Scientist: An arginine, reaching from a loop toward two binder aspartates, marks this site on dual specificity protein phosphatase 23 from Aspidochirotida.

The target sequence is: MPATTPPPFFSWVVPNKLAAHGLPSSASEVQYLEEVGIKHVAVLMKERQPPVEEAPSINWSFIGIEDFTAPTIQQVQDFLDVVKKGIDQNEAVSVHCFRGRGRTGTMLACYFVKFENLSADEAIKKVRDLRPGSIETKDQEDLVGDFYEYCKTEKAEEKD

The starting minibinder, of 63 residues, is: NEERALRILAEFIREYRRANGPDPSDSEAYIAAYNAGYDAYDRGELSREELEAFLRRLRELMQ

How do they meet?

Colleague: That arginine is target R99, paired with binder D39 and D42. The binder's second helix also covers target F98, while its third lies against target F68. Every structure and binding effect here is computed, not measured.

Scientist: Do the binder substitutions L55V, R59Q and M62F weaken or strengthen its grip?

Colleague: They strengthen the predicted grip and are carried forward. The smaller V55 still touches target F68, and binder Y34 gains packing against target D67. Positions 59 and 62 make little or no contact either way, so the gain has no clear explanation.

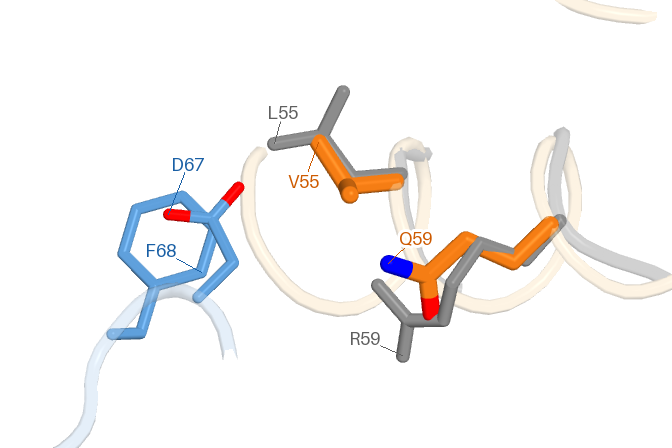
L55V and R59Q are shown with target D67 and F68, old side chains in gray, new in orange and target residues in blue. Throughout, dashed lines are the polar contacts of just the one model drawn; the description keeps to bonds found in a majority of the models.

Scientist: Do I31W, Y38D and E52K leave binding better or worse than the best design so far?

Colleague: Far worse in the prediction, with no reliable placement. Previously I31 touched target L23 and F98, E52 touched target F68, and Y38 lay against target R99 and R101 while hydrogen-bonding to E136. Aspartate probably cannot replace that broad ring.

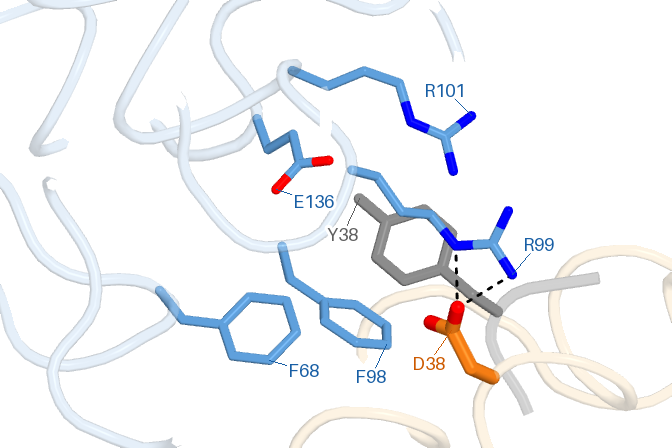
Y38D is shown with target R99, R101 and E136.

Scientist: Does the Y30W, Y34M, E52I variant enhance binding?

Colleague: No, predicted binding is about unchanged, so it is not kept. The larger W30 adds target E47 to its contacts with target R48 and F98, and I52 stays on target F68. M34 keeps only target F98, giving up a hydrogen bond to target D67. Gains and losses may cancel.

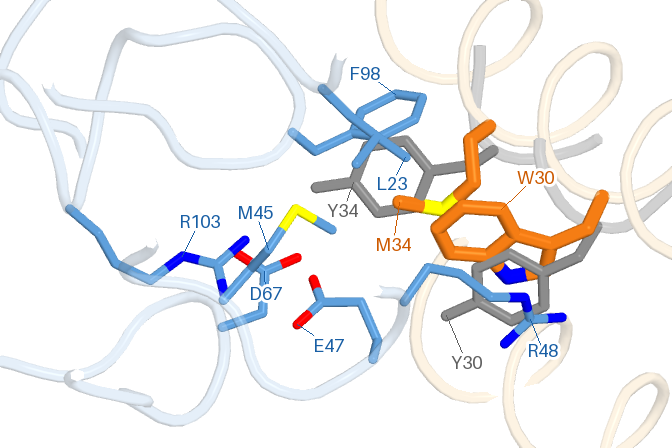
Y30W and Y34M are shown with target E47, R48, D67 and F98.

Scientist: Do N35S, D42T and E52A loosen or tighten the grip?

Colleague: They loosen it greatly in the model, leaving the pose uncertain. N35 had hydrogen-bonded to target R99, D42 had paired with target R99 and R101, and E52 had touched target F68. Serine's shorter reach and threonine's missing charge plausibly shortchange those arginines.

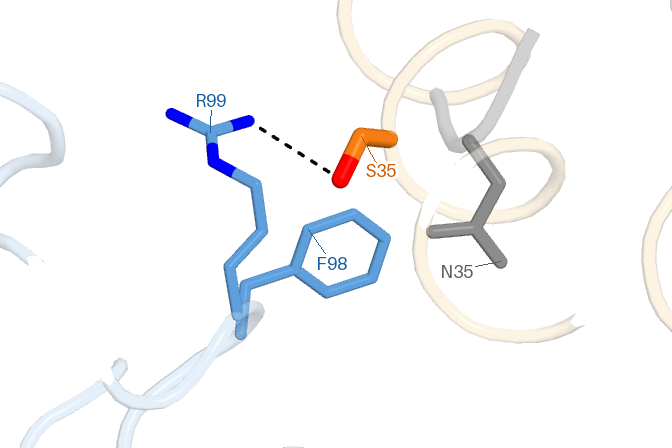
N35S is shown with target F98 and R99.

Scientist: Is binding better or worse with Y34R, Y38R and Q59R?

Colleague: It is predicted to be far worse, with no dependable structure. Position 59 had no steady contact, but both tyrosines lay against target R99. Placing positive charges there probably causes repulsion.

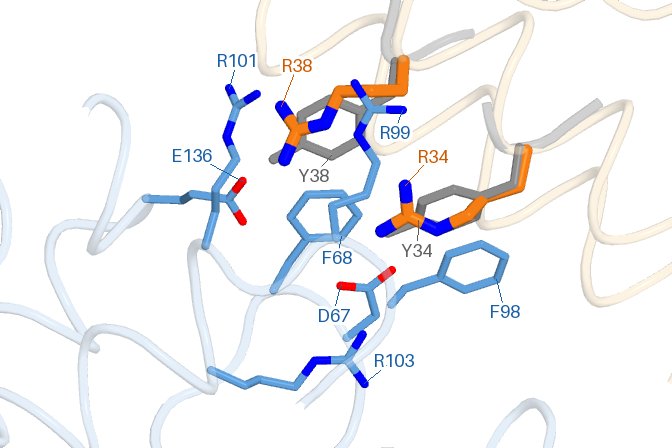
Y34R and Y38R are overlaid on the earlier pose with target D67, R99 and R101.

Scientist: Do Y30F, I31M and Y34E enhance binding?

Colleague: No, they sharply reduce computed binding. F30 loses target F98, and M31 trades target L23 for S25. E34 forms a salt bridge with target R48 but sits near the target's acidic E47 and D67, which may outweigh it. Binder Y38 also loses its hydrogen bond to target E136.

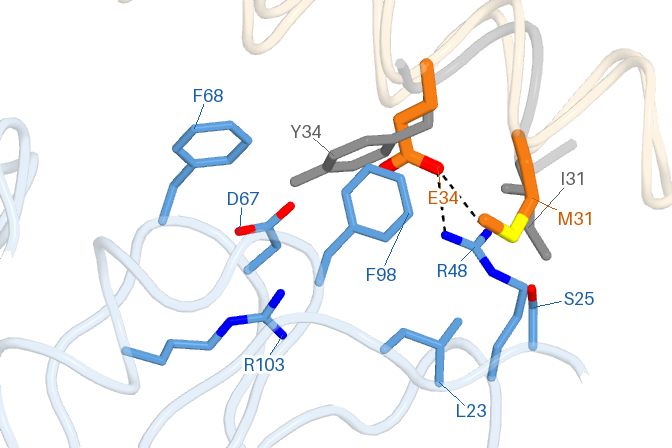
Y34E and I31M are shown with target S25, R48, D67 and F98.

Scientist: Do Y30L, D42I and L51M weaken or strengthen the hold?

Colleague: The predicted hold is much weaker, and the new contacts are uncertain. Y30 had rested on target R48 and F98, and L51 on target F68. Isoleucine cannot reproduce D42's salt bridges, a likely part of the cost.

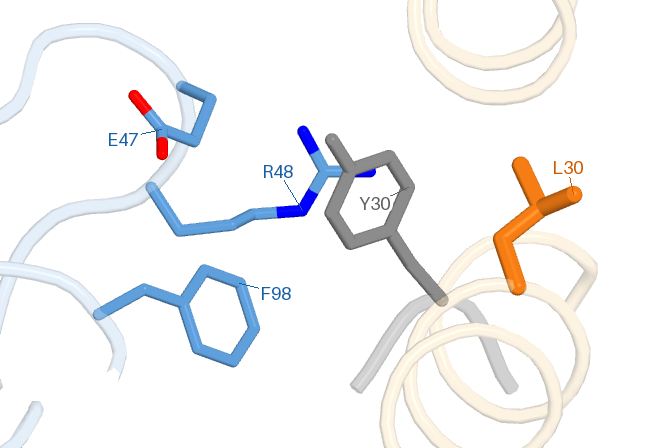
Y30L is overlaid on the earlier pose with target E47, R48 and F98.

Scientist: Tell me whether Y34L, D39S and R48K leave binding better or worse.

Colleague: Far worse, by prediction, with no trustworthy pose. Leucine lacks the hydroxyl that bonded to target D67, and serine lacks the charge that paired with target R99. Whether lysine preserves binder R48's salt bridge to target E136 is unknown.

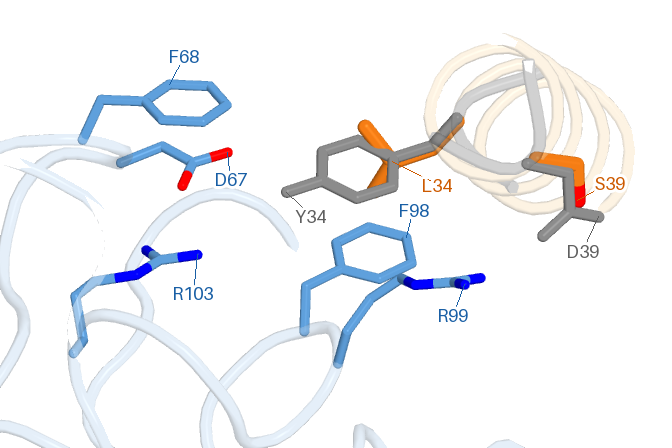
Y34L and D39S are overlaid on the earlier pose with target D67, F98 and R99.

Scientist: Does the Y30W, Y34M, R48M variant enhance binding?

Colleague: Yes, it enhances predicted binding and becomes the best design so far. W30 again reaches target E47, and M34 keeps only target F98. Binder M48 gives up the salt bridge to target E136 but packs against it and target F68, while binder D26 pairs with target R48. Since Y30W and Y34M made little difference alongside E52I, the flexible, nonpolar M48 plausibly helps.

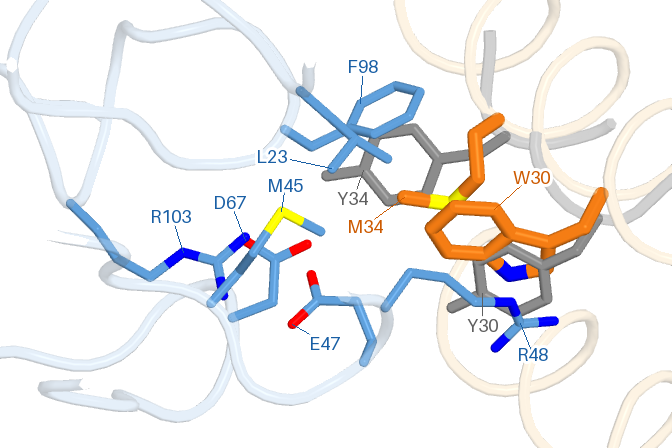
Y30W and Y34M are shown with target E47, R48, D67 and F98.

Scientist: Do S27E, A29V and E52I weaken or strengthen the grip?

Colleague: They strengthen the modelled grip, and all are kept. Where serine only grazed target R48, the longer, charged E27 forms a salt bridge, replacing binder D26's. The backbone of binder F62 also bonds to that arginine. I52 keeps the contact with target F68, perhaps suiting the ring better than glutamate, and V29 makes no steady contact. Their contributions cannot be separated.

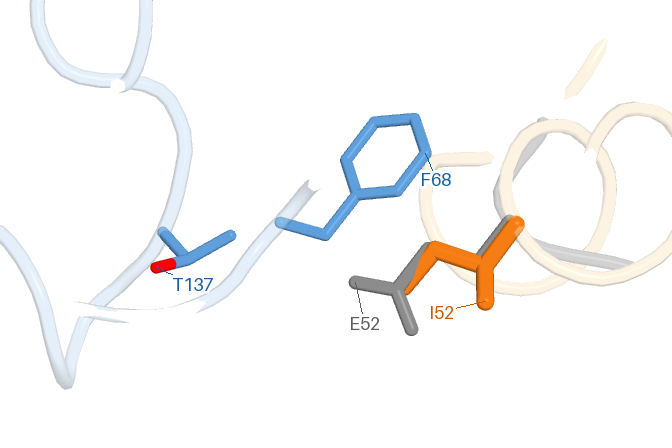
E52I is shown with target F68 and T137.

Scientist: Are W30Y, M34Y and L51F better or worse than the best design so far?

Colleague: Worse for predicted binding. Y34 regains its bond to target D67 and F51 stays on target F68, but Y30 loses target E47. Binder N35 and Y38 also leave target F98, suggesting that the lost packing matters more than the restored bond.

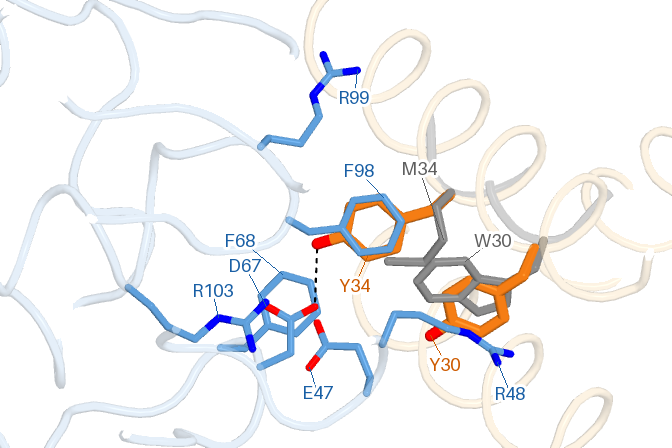
W30Y and M34Y are shown with target E47, D67 and F98.

Scientist: Does combining E27Y, W30Y and N35R enhance binding?

Colleague: No, expected binding falls steeply. Y27 touches target S25 and R48 without the salt bridge, and Y30 loses target E47 and F98. R35 bonds to target S25 instead of R99, so both target arginines lose a polar partner.

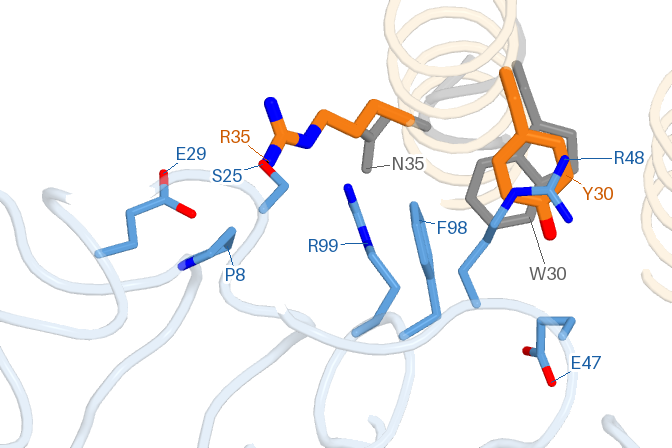
W30Y and N35R are shown with target S25, R48, F98 and R99.

Scientist: Do N1S, M34Y and M48R loosen or tighten the hold?

Colleague: They loosen the predicted hold. Position 1 makes no steady contact. Y34 hydrogen-bonds to target E47 and D67, and binder R48 to the backbone of target E136. However, position 48 leaves target F68 and binder Y38 leaves target F98. Added hydrogen bonds may not repay that packing, since polar groups must first shed water.

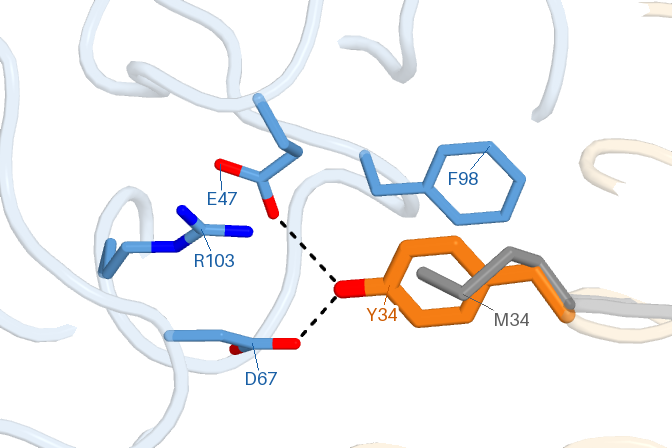
M34Y is shown with target E47, D67 and F98.

Scientist: Is binding better or worse after Y38P, D39I and V55T?

Colleague: Far worse as computed, with no credible placement. Proline removes a ring that touched target F68, F98 and R99, and may distort the second helix. I39 cannot pair with target R99, and T55 adds polarity where valine met target F68.

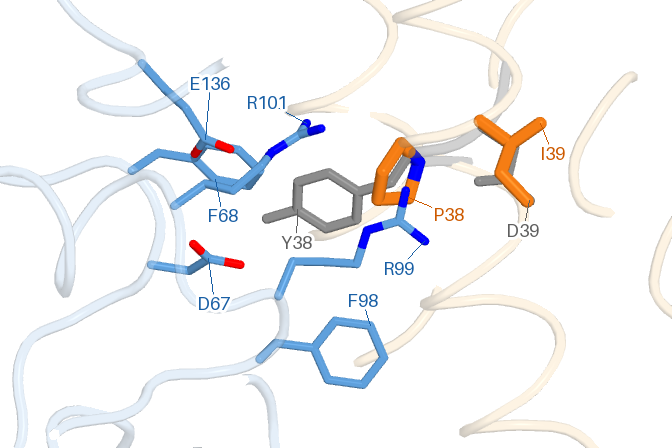
Y38P and D39I are overlaid on the earlier pose with target F68, F98 and R99.

Scientist: Do E27Y, Y38R and E60R enhance binding?

Colleague: No, predicted binding drops greatly and the pose is unresolved. E60 had no steady contact. Y27 removes the charge facing target R48, while R38 replaces the tyrosine bonded to target D67 and may repel target R99.

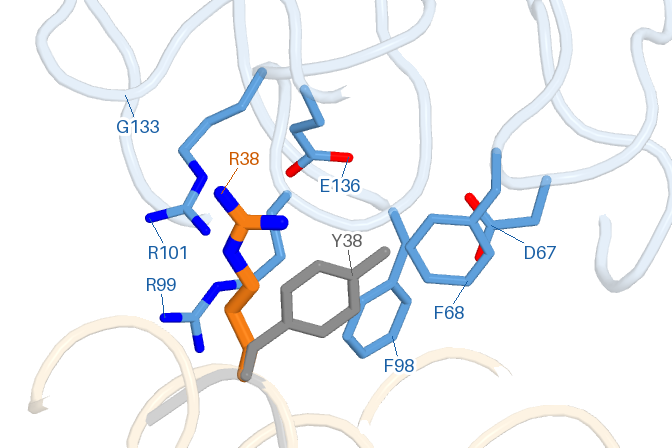
Y38R is overlaid on the earlier pose with target D67, R99 and R101.

Scientist: Do D39Y, Y41N and L51I weaken or strengthen the grip?

Colleague: They weaken it greatly in the prediction. I51 stays on target F68, and position 41 loses only a glancing contact with target R101. The likelier cause is that target R99 loses both its salt bridge to D39 and its hydrogen bond to binder N35.

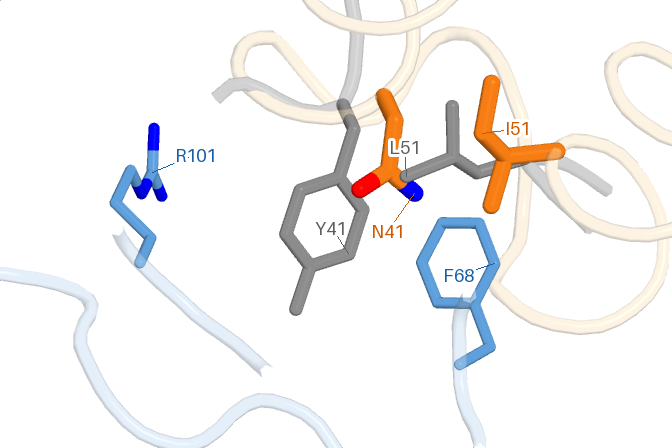
L51I and Y41N are shown with target F68 and R101.

Scientist: Do Y38W, M48I and L51F leave binding better or worse?

Colleague: Far worse in the model, which cannot place the binder reliably. All three original residues touched target F68. Larger rings and a branched isoleucine might crowd that patch, but no new contacts are available to confirm this.

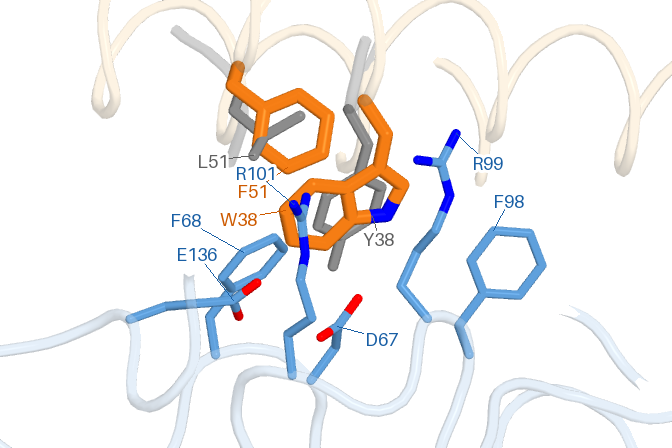
Y38W and L51F are shown with target F68, F98 and R99.

Scientist: Does the E27D, D39E, L51K variant enhance binding?

Colleague: No, it reduces predicted binding. D27 retains the salt bridge to target R48, but E39 scarcely meets target R99, suggesting that length matters as well as charge. K51 still touches target F68 and pairs with target E136, but approaches the target's positive R101. Binder Y38 and M48 both lose target F68.

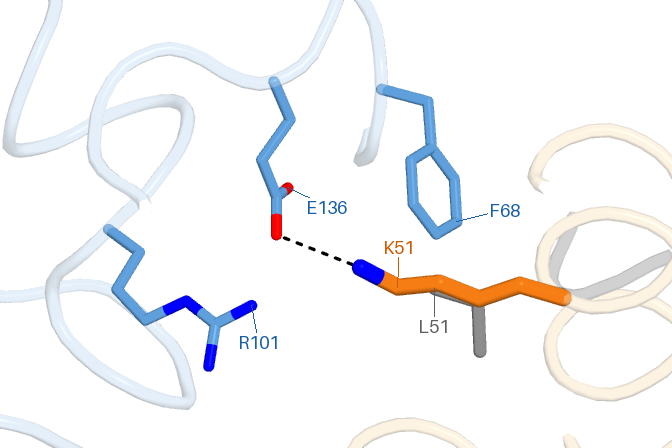
L51K is shown with target F68, R101 and E136.

Scientist: Do E27Y, D39E and M48R loosen or tighten the grip?

Colleague: The computed grip is much looser. Y27 lies against target S25 and R48, and E39 only brushes target R99, so both salt bridges are gone. Binder R48 bonds to the backbone of target E136 but loses methionine's packing on target F68.

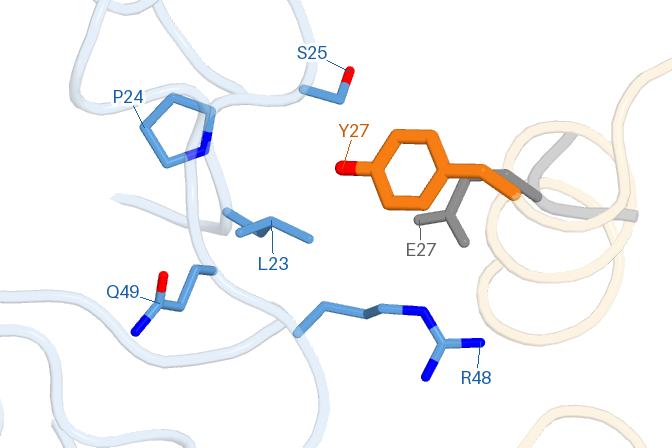
E27Y is shown with target S25 and R48.

Scientist: Which design is best overall?

Colleague: The one carrying S27E, A29V, Y30W, Y34M, R48M, E52I, L55V, R59Q and M62F. It is predicted to bind far better than the start, with a confidently modelled interface.

Its sequence is: NEERALRILAEFIREYRRANGPDPSDEEVWIAAMNAGYDAYDRGELSMEELIAFVRRLQELFQ

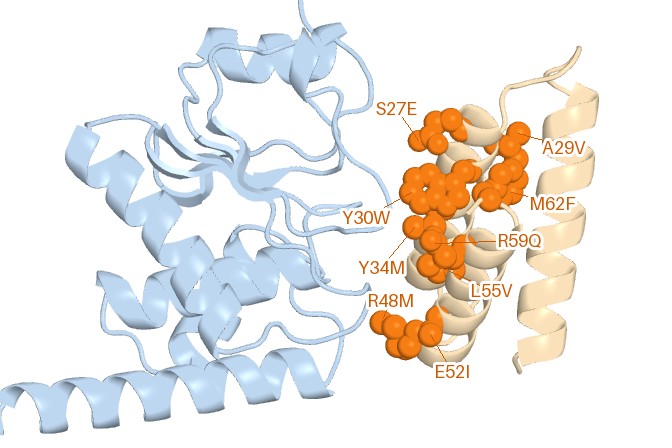
The final complex shows the target in pale blue, the binder in pale orange and the changed side chains as orange spheres.

Scientist: What does this target want from a binder?

Colleague: The substitutions came in groups, so each position's preference is an inference. The predictions favor acidic partners for the target's arginines: binder E27 for target R48, D39 for target R99, and D42 for target R99 and R101. Binder N35 adds a hydrogen bond to target R99.

They also favor covering the target's two phenylalanines, with binder W30 and M34 on F98, and the nonpolar binder residues M48, L51, I52 and V55 on F68. Binder Y38 spans both rings and bonds to target D67, and every variant replacing it lacks a reliable pose.

The predictions therefore favor keeping that tyrosine and the aspartates at 39 and 42, while avoiding charge at binder position 34, tyrosine at 27, and positive side chains beside target R99 and R101.